The target is a phage protein from Staphylococcus, with the sequence: MKNETLVIQIQDRRYFEETDELGRNYIGYSPDLSDEQIYEAARGFWSLNPSRVFQIDRIFVVYNDRIVLEANLTGLQRIHNGRYYFTGDIINNSEYVGKNIRLNKSQNRVNYIDTLELEDRIY

The starting minibinder is: MTREEAKEKALDLILDHDNNALEEIIGMGDKEEKEKIKEKSAEKLKEDLREYFPNFSEESIDELIEIFKIAPSLDFEEAEEKVEKILERAL

Structure prediction before any mutation:
């Protein structure tokens, strides 16, 4: 059984004129977001492999190599063909939020990384 | 590498490039600019596919690129099925 961390790399906040299916007219991160705002920015819409997502043991949201949110997966909802958003419980008092993470120069927005291997990359 | 491992990796590469392109395109109104970004993503995906699967023919690589181009129209299971059929010939 795989124990993987789902790592979502979010970029700088951008706004657009039309809202998406979650009612958002934005994507990305900005300073001073609440945990809930970070969660909403990161939860979709992604092309995901559902069988792999349901084998993860946690979610990290990462901005500029810093962990800004930790969550558990509680659900996965399909929007369109191959596109999803996840639901999750935000982890309060996370021991990881605020720490740096080395992603080996990956630029991918969605990453599935072995949880034990990833521990050596958090500092 | 097993066929299942190759399928997982090929799908990962396709989905990675789709997610990266989506993030660039979202909110953009210009159809021609969106298409240009998708073409650049397809070229980057082709390079990664050649690197990871150096023994695949160009025909097999091009078939995987065609899956990438229609990926937004496919359920994951449809994409998986199409990739699996390509790998039956490529491996």
């Amino acid at each position: 059984m795989k124990n993987e961390t789902l790592v979502i790399q979010i970029q700088d906040r951008r706004y657009f004129e039309e809202t998406d299916e979650l009612g958002r007219n934005y994507i990305g991160y900005s300073p001073d977001l609440s945990d809930e705002q970070i969660y909403e920015a990161a939860r979709g819409f992604w092309s995901l492999n559902p069988s792999r997502v349901f084998q993860i043991d946690r979610i990290f949201v990462v901005y500029n190599d810093r962990i800004v949110l930790e969550a558990n997966l509680t659900g996965l909802q399909r929007i369109h063909n191959g596109r999803y958003y996840f639901t999750g419980d935000i982890i309060n008092n996370s021991e990881y939020v605020g720490k740096n993470i080395r992603l080996n120069k990956s630029q991918n927005r969605v990453n599935y990384i072995d949880t034990l291997e990833l521990e050596d990359r958090i500092y | 590498m097993t066929r299942e491992e190759a399928k997982e990796k090929a799908l990962d590469l396709i989905l990675d490039h789709d997610n990266n392109a989506l993030e660039e395109i979202i909110g953009m109104g210009d159809k021609e600019e969106k298409e240009k970004i998708k073409e650049k993503s397809a070229e980057k995906l082709k390079e990664d596919l050649r690197e990871y699967f150096p023994n695949f023919s160009e025909e097999s690589i091009d078939e995987l690129i065609e899956i990438f181009k229609i990926a937004p129209s496919l359920d994951f299971e449809e994409a998986e099925e199409k990739v699996e059929k390509i790998l039956e010939r490529a491996l």

All structures and outcomes here come from computational prediction, and none is measured in an assay.

## Mutant 1: N19->Q

Binder N19, in the first helix, rests against target W46 and S47 and hydrogen-bonds to the S47 backbone. When it is lengthened to glutamine, computed binding goes down. Q19 still touches W46 but bonds to the backbone of target F45, and binder D18 loses its own bond to S47. The shorter amide probably fits the spacing here better.

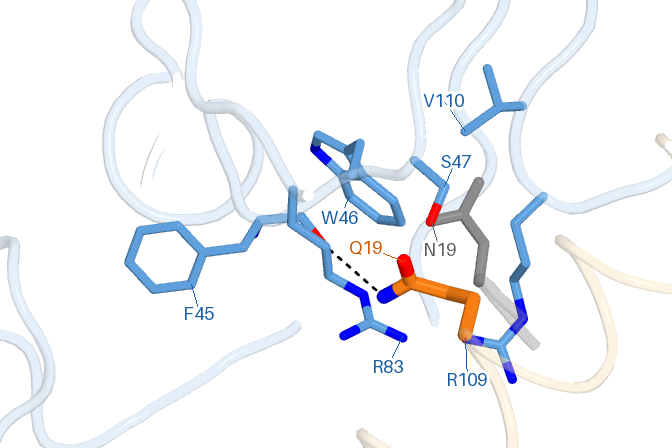
N19->Q beside target F45, W46 and S47, with the old side chain in gray, the new one in orange and target residues in blue. These views use one predicted model apiece and draw its polar contacts as dashes; the text counts only contacts that most of the models share.

## Mutant 2: D18->V

Binder D18 hydrogen-bonds to target S47 and forms a salt bridge with target R83. Valine in its place is predicted to be severely damaging. The binder can no longer be placed reliably on the target, probably because a hydrocarbon side chain can replace neither polar interaction.

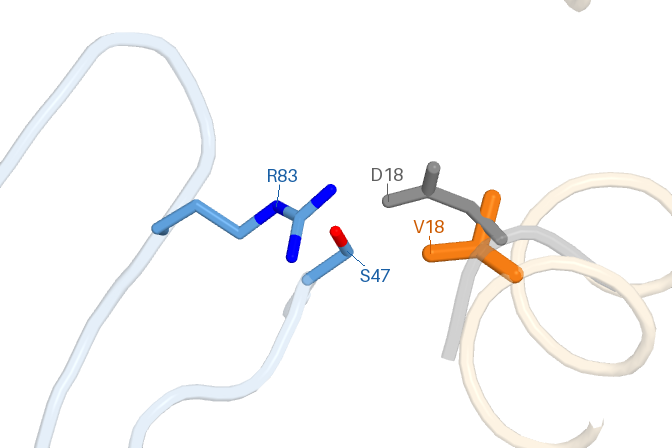
D18->V laid onto the earlier design's pose, near target S47 and R83.

## Mutant 3: P72->R/F76->N

Binder P72, in a loop, only grazes target N81 and R83, while F76, in the fourth helix, lies against target N49 and P50. The double swap is computed to be strongly unfavorable, and no dependable pose emerges. Losing the aromatic ring or bringing a positive charge near R83 could be responsible.

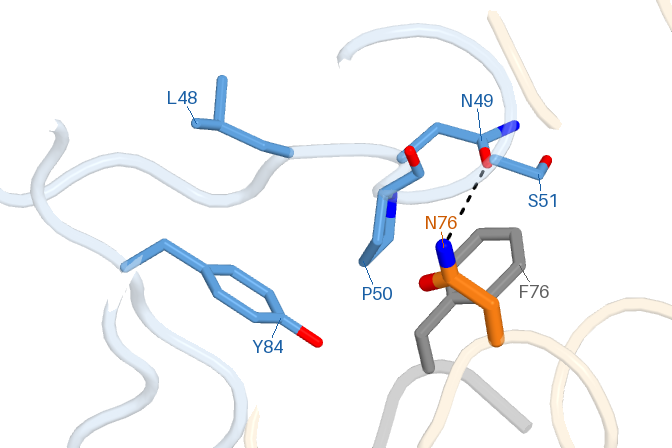
F76->N near target L48, N49 and P50.

## Mutant 4: L22->I/E23->Q

Binder L22 leans on target R83. Its neighbor E23 touches target Q11, pairs with target R109 and bonds through its backbone to target R14. With both swaps, predicted affinity increases, and this mutant replaces the starting design as the current lead.

I22 still meets R83. Q23 gives up the salt bridge but keeps the R14 bond, fits against target I27, W46 and R109, and hydrogen-bonds to the target F45 backbone. A neutral amide may suit this partly nonpolar site better than a carboxylate, although this mutant cannot separate the two swaps.

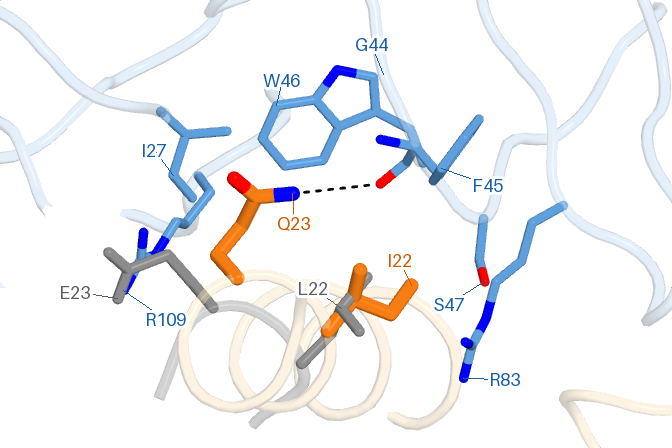
L22->I/E23->Q among target I27, F45, W46, R83 and R109.

## Mutant 5: D16->N

Binder D16 touches and hydrogen-bonds to target N108. Swapping the acid for its amide is expected to hurt. N16 keeps both interactions, but binder Q23 loses its contacts with target I27 and F45. The cost may lie in this shift elsewhere, since the local contacts do not explain it.

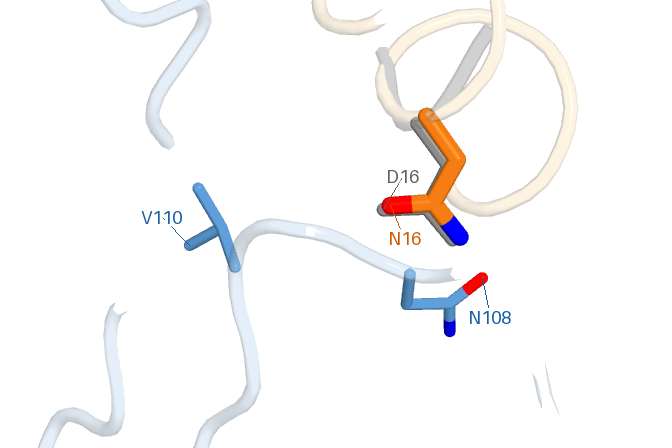
D16->N next to target N108 and V110.

## Mutant 6: E24->D/F76->W

Binder E24 bonds through its backbone to target R14, and binder F76 covers target N49 and P50. Shortening the acid while enlarging the ring lowers computed binding. Both positions keep their partners, and D24 even adds a salt bridge to target R109, so the contacts leave the decline unexplained.

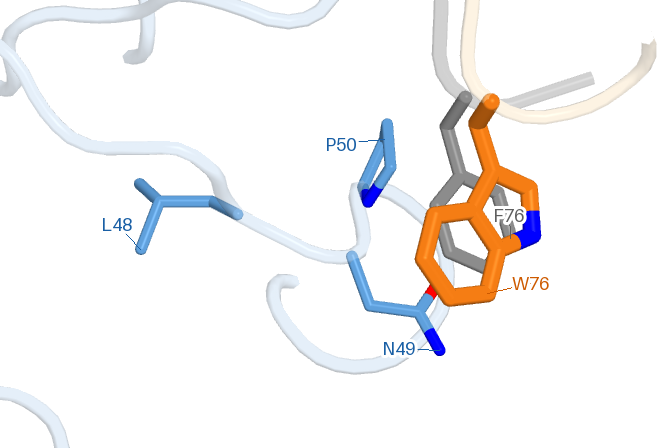
F76->W beside target L48, N49 and P50.

## Mutant 7: Q23->E

This swap restores the original glutamate while keeping binder I22. In the current lead, Q23 sits among target I27, W46 and R109 and bonds to the target F45 backbone. Predicted affinity decreases sharply.

E23 returns to target Q11 and the R109 salt bridge, while binder E24, I26 and G27 lose backbone bonds to the target. Glutamine, unlike charged glutamate, can donate a side-chain hydrogen bond to a backbone carbonyl, and its fit here apparently outweighs an ion pair. This points to Q23 as the source of the gain in mutant 4.

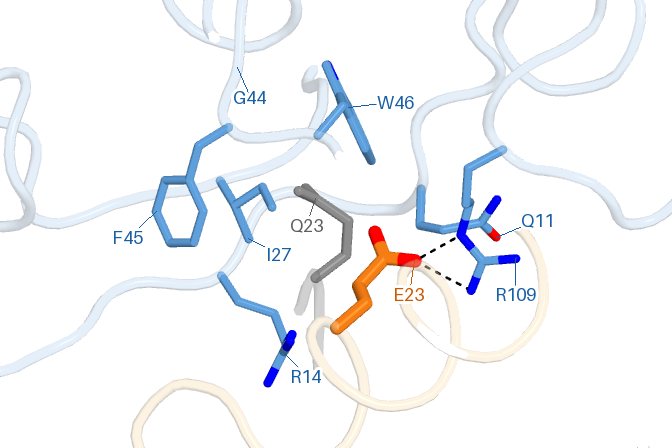
Q23->E among target Q11, R14, F45, W46 and R109.

## Mutant 8: D16->H/P72->S

In the current lead, D16 bonds to target N108 and P72 rests on target R83. These swaps are computed to be unfavorable. H16 preserves the N108 contacts, but S72 only brushes R83 and binder Q23 loses its bond to target F45. Either swap might loosen the fit.

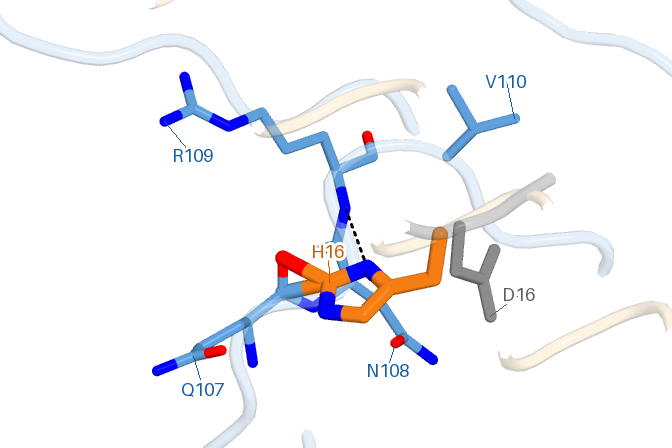
D16->H near target Q107, N108, R109 and V110.

## Mutant 9: D16->N/D75->E

Binder D16, the partner of target N108, changes together with loop residue D75, which has only glancing contact with target R78 and G82. Computed binding falls. N16 touches N108 without a hydrogen bond, E75 gains no firm partner, and binder Q23 loses contacts with target I27, F45 and R109. The longer acid seems unable to offset the cost of N16.

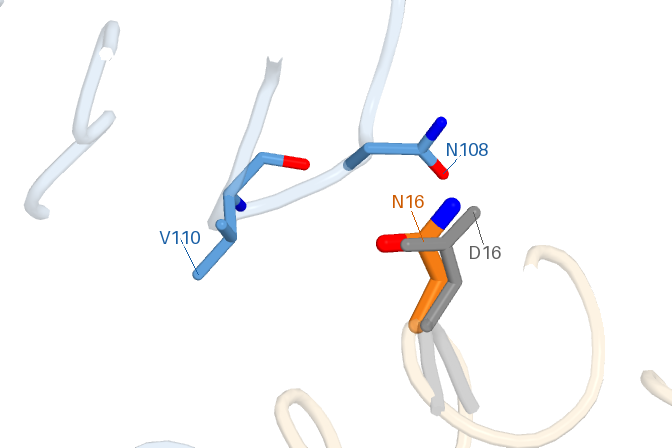
D16->N alongside target N108 and V110.

## Mutant 10: A71->Y/D75->T

Both binder loop residues sit at the edge of contact, A71 near target N81 and D75 near target R78 and G82. The pair of swaps is predicted to be advantageous and enters the current lead.

Y71 lies against G82 and hydrogen-bonds to its backbone, T75 meets N81, and binder P72 now also touches G82. Glycine leaves its backbone accessible, which may let the loop settle closer. Either swap, or both, could supply the gain.

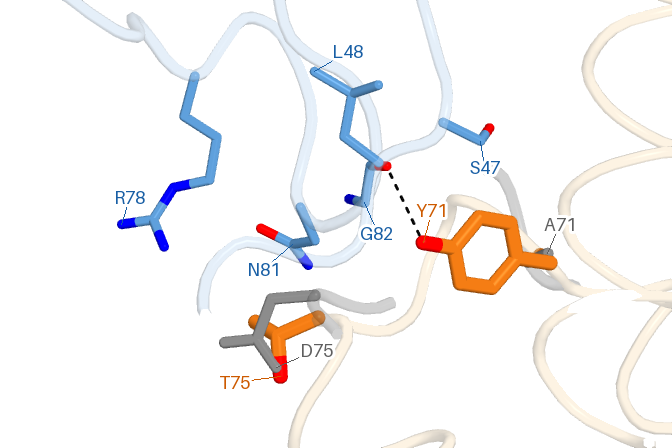
A71->Y/D75->T near target R78, N81 and G82.

## Mutant 11: Q23->F/I26->Y/Y71->L

Binder Q23 contacts target W46 and R109, binder I26 nestles against target F16, I27 and F45, and binder Y71 holds target G82. The triple swap is expected to hurt badly. F23 touches target Q11, I27 and W46, and Y26 adds hydrogen bonds to target D20 and R24, but L71 lets go of G82. The new contacts apparently cannot repay the losses, though no single swap can be blamed.

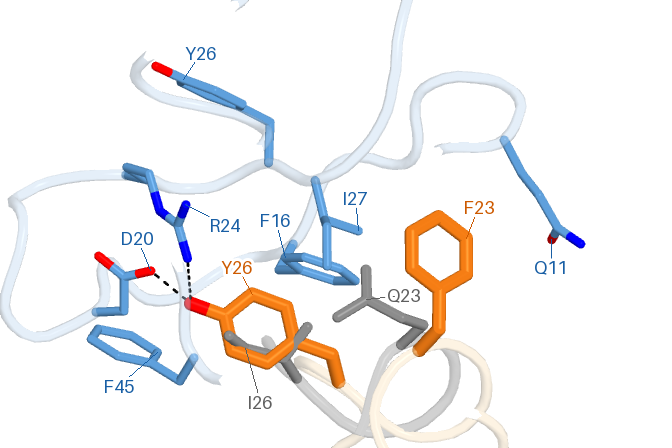
Q23->F/I26->Y among target Q11, F16, D20, R24 and I27.

## Mutant 12: I22->M/P72->D/T75->E

Binder I22 touches target F45, W46 and R83. In the binder loop, P72 lies along target H80, G82 and R83, and T75 meets target N81. Predicted affinity is essentially unchanged, so the current lead stays. D72 and E75 form salt bridges with target R83 and R78, respectively, while M22 keeps only R83. New ion pairs may be balancing lost packing.

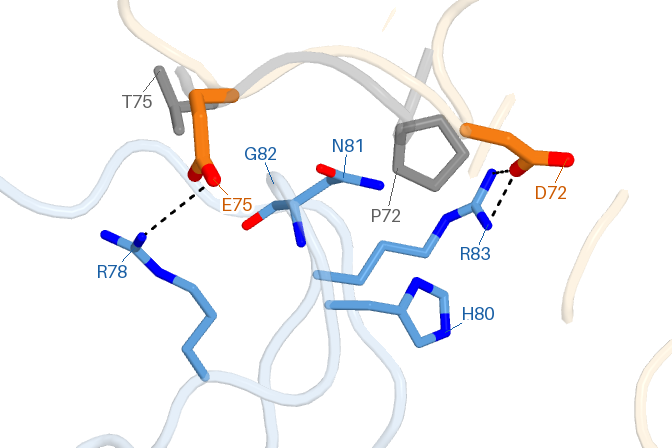
P72->D/T75->E beside target R78, N81 and R83.

## Mutant 13: D16->N/S41->W/P72->D

Binder D16 rests on target N108, and binder P72 on target H80, G82 and R83. S41, in the binder's second helix, has no steady partner. Computed binding goes up, and all three swaps are carried forward.

N16 stays on N108, W41 reaches target Q107, and D72 makes a backbone hydrogen bond to target N81. The added tryptophan surface is a plausible contributor, given that N16 alone is unfavorable in mutant 5, but its effect is not isolated.

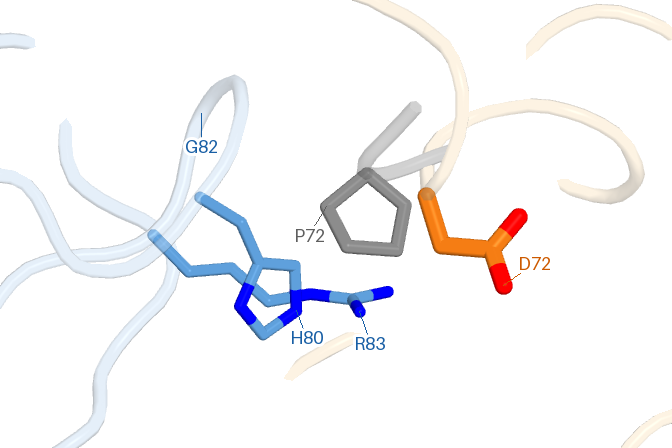
P72->D next to target H80, G82 and R83.

## Mutant 14: I22->M/T75->E

In the current lead, I22 contacts target F45 and R83, while T75 skims target R78, N81 and G82. The swaps are predicted to be tolerated, with no clear gain, and are not kept. E75 pairs with R78 and touches N81, but M22 loses F45, again suggesting an even trade.

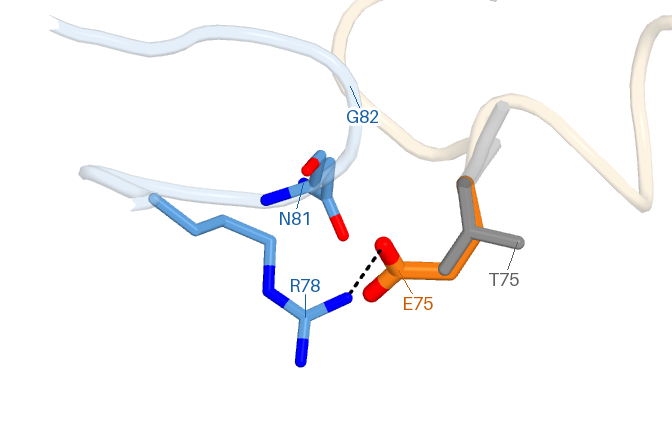
T75->E near target R78, N81 and G82.

## Mutant 15: S73->N

Binder loop residue S73 makes only faint contact with target N81. Computed binding holds about level with asparagine, and serine stays. N73 is just as peripheral, which probably explains the indifference, although binder Y71 loses its hydrogen bond to target G82.

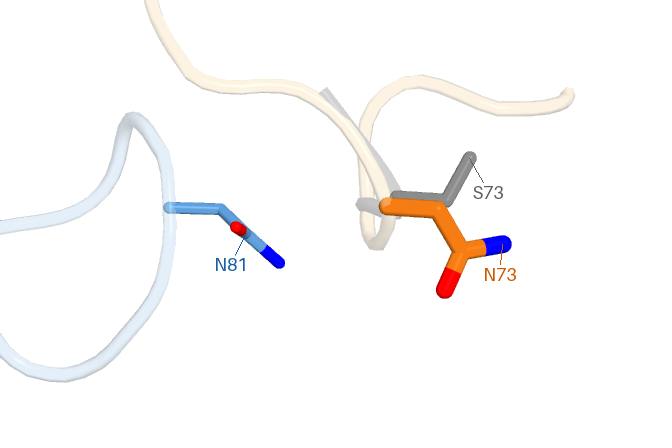
S73->N beside target N81.

## Mutant 16: E8->N/Y71->L

Binder E8 forms a salt bridge with target R52, and binder Y71 both covers and bonds to target G82. Replacing the two is predicted to be damaging. N8 has no lasting contact, and L71 merely grazes target S47. Each swap removes an interaction, so either could account for the decline.

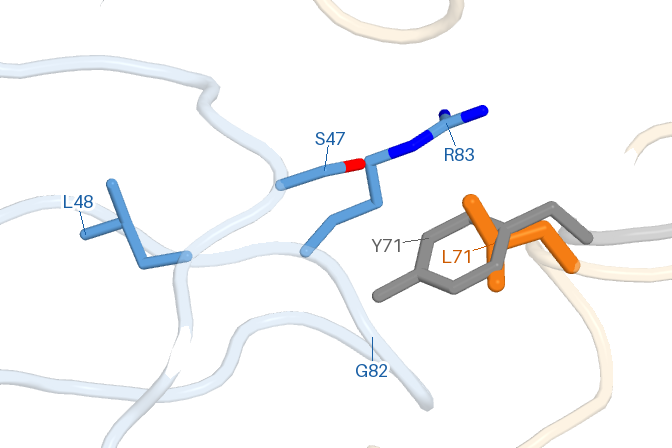
Y71->L near target S47, L48, G82 and R83.

## Mutant 17: L15->N/S73->K

Binder L15 spans target S47, L48 and N49, whereas binder S73 scarcely reaches target N81. Predicted affinity decreases steeply. N15 retains only S47. K73 gains a backbone bond to N81, but binder D72 loses its own and Y71 leaves target G82. Lost leucine packing is a likely cause, and the rearranged loop may contribute.

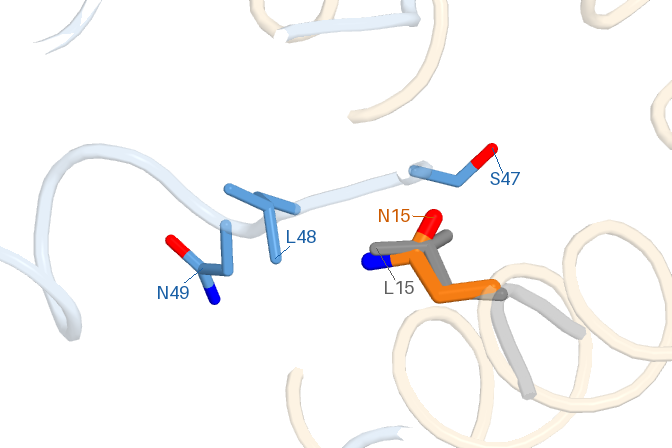
L15->N against target S47, L48 and N49.

## Mutant 18: D18->N/N19->D

Here an acid and an amide trade places. Binder D18 links target S47 and R83, and binder N19 contacts target W46 and S47. The exchange is computed to be unfavorable. D19 keeps its partners and adds a bond to S47, but N18 has only a hydrogen bond to R83, and binder L15 slips off target L48 and N49. The charge seems best placed at position 18, consistent with mutant 2.

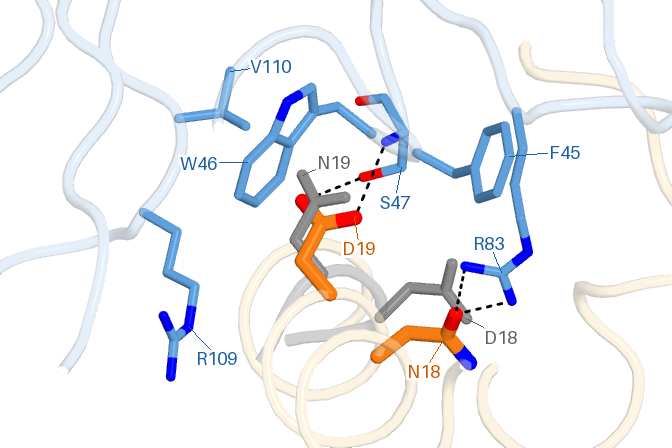
D18->N/N19->D among target W46, S47 and R83.

## Mutant 19: D48->E

Binder D48, in the second helix, has no stable contact with the target. Extending it by one methylene group is expected to help, and the swap is kept. E48 makes no steady contact either. A salt bridge appears between binder E77 and target R78, so the effect may be indirect, but the contacts do not show how.

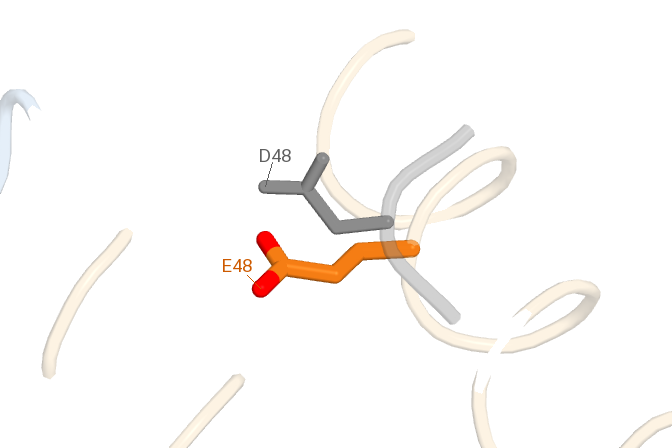
D48->E, with no target residue close enough to be drawn.

## What the predictions favor

Mutant 19 is the best design overall, with computed binding far above that of the start. It carries D16->N/L22->I/E23->Q/S41->W/D48->E/A71->Y/P72->D/D75->T, and its sequence is: MTREEAKEKALDLILNHDNNAIQEIIGMGDKEEKEKIKEKWAEKLKEELREYFPNFSEESIDELIEIFKIYDSLTFEEAEEKVEKILERAL

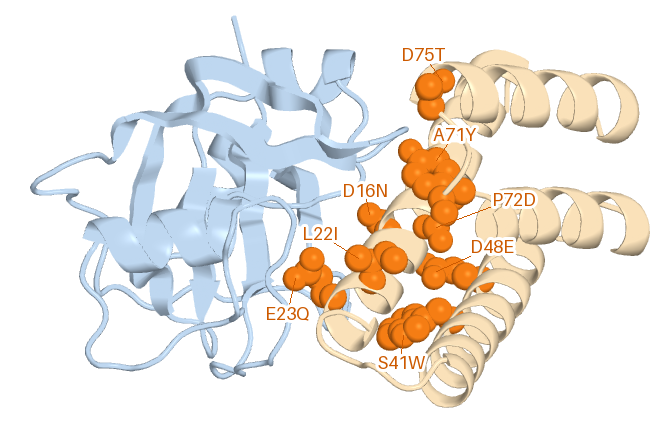
The final complex, with the target in pale blue, the binder in pale orange and side chains that differ from the start as orange spheres.

The binder's first helix carries much of the modelled interface. The predictions favor leucine at 15 against target S47 to N49, an acid at 18 between target S47 and R83, a short amide at 19 for the S47 backbone, and neutral glutamine at 23 beside target W46 and R109. Around these, binder D12 pairs with target R52, binder N20 bonds to target N108, and binder I22 and I26 supply nonpolar packing.

In the second patch, the favored design has tyrosine at 71 on target G82, phenylalanine at 76 on target N49 and P50, and acids at 72 and 77 facing target R83 and R78. Positions 73 and 75 appear more permissive. Several of these preferences rest on combined swaps and are less certain than those at 18, 19 and 23.

The predictions argue against removing the charge at 18, lengthening 19 or putting an acid at 23, and, more tentatively, against small polar residues at 15 or 76 and leucine at 71. Although the target site is rich in arginine, an added salt bridge does not reliably raise predicted affinity, and close packing with well-placed hydrogen bonds appears to matter at least as much.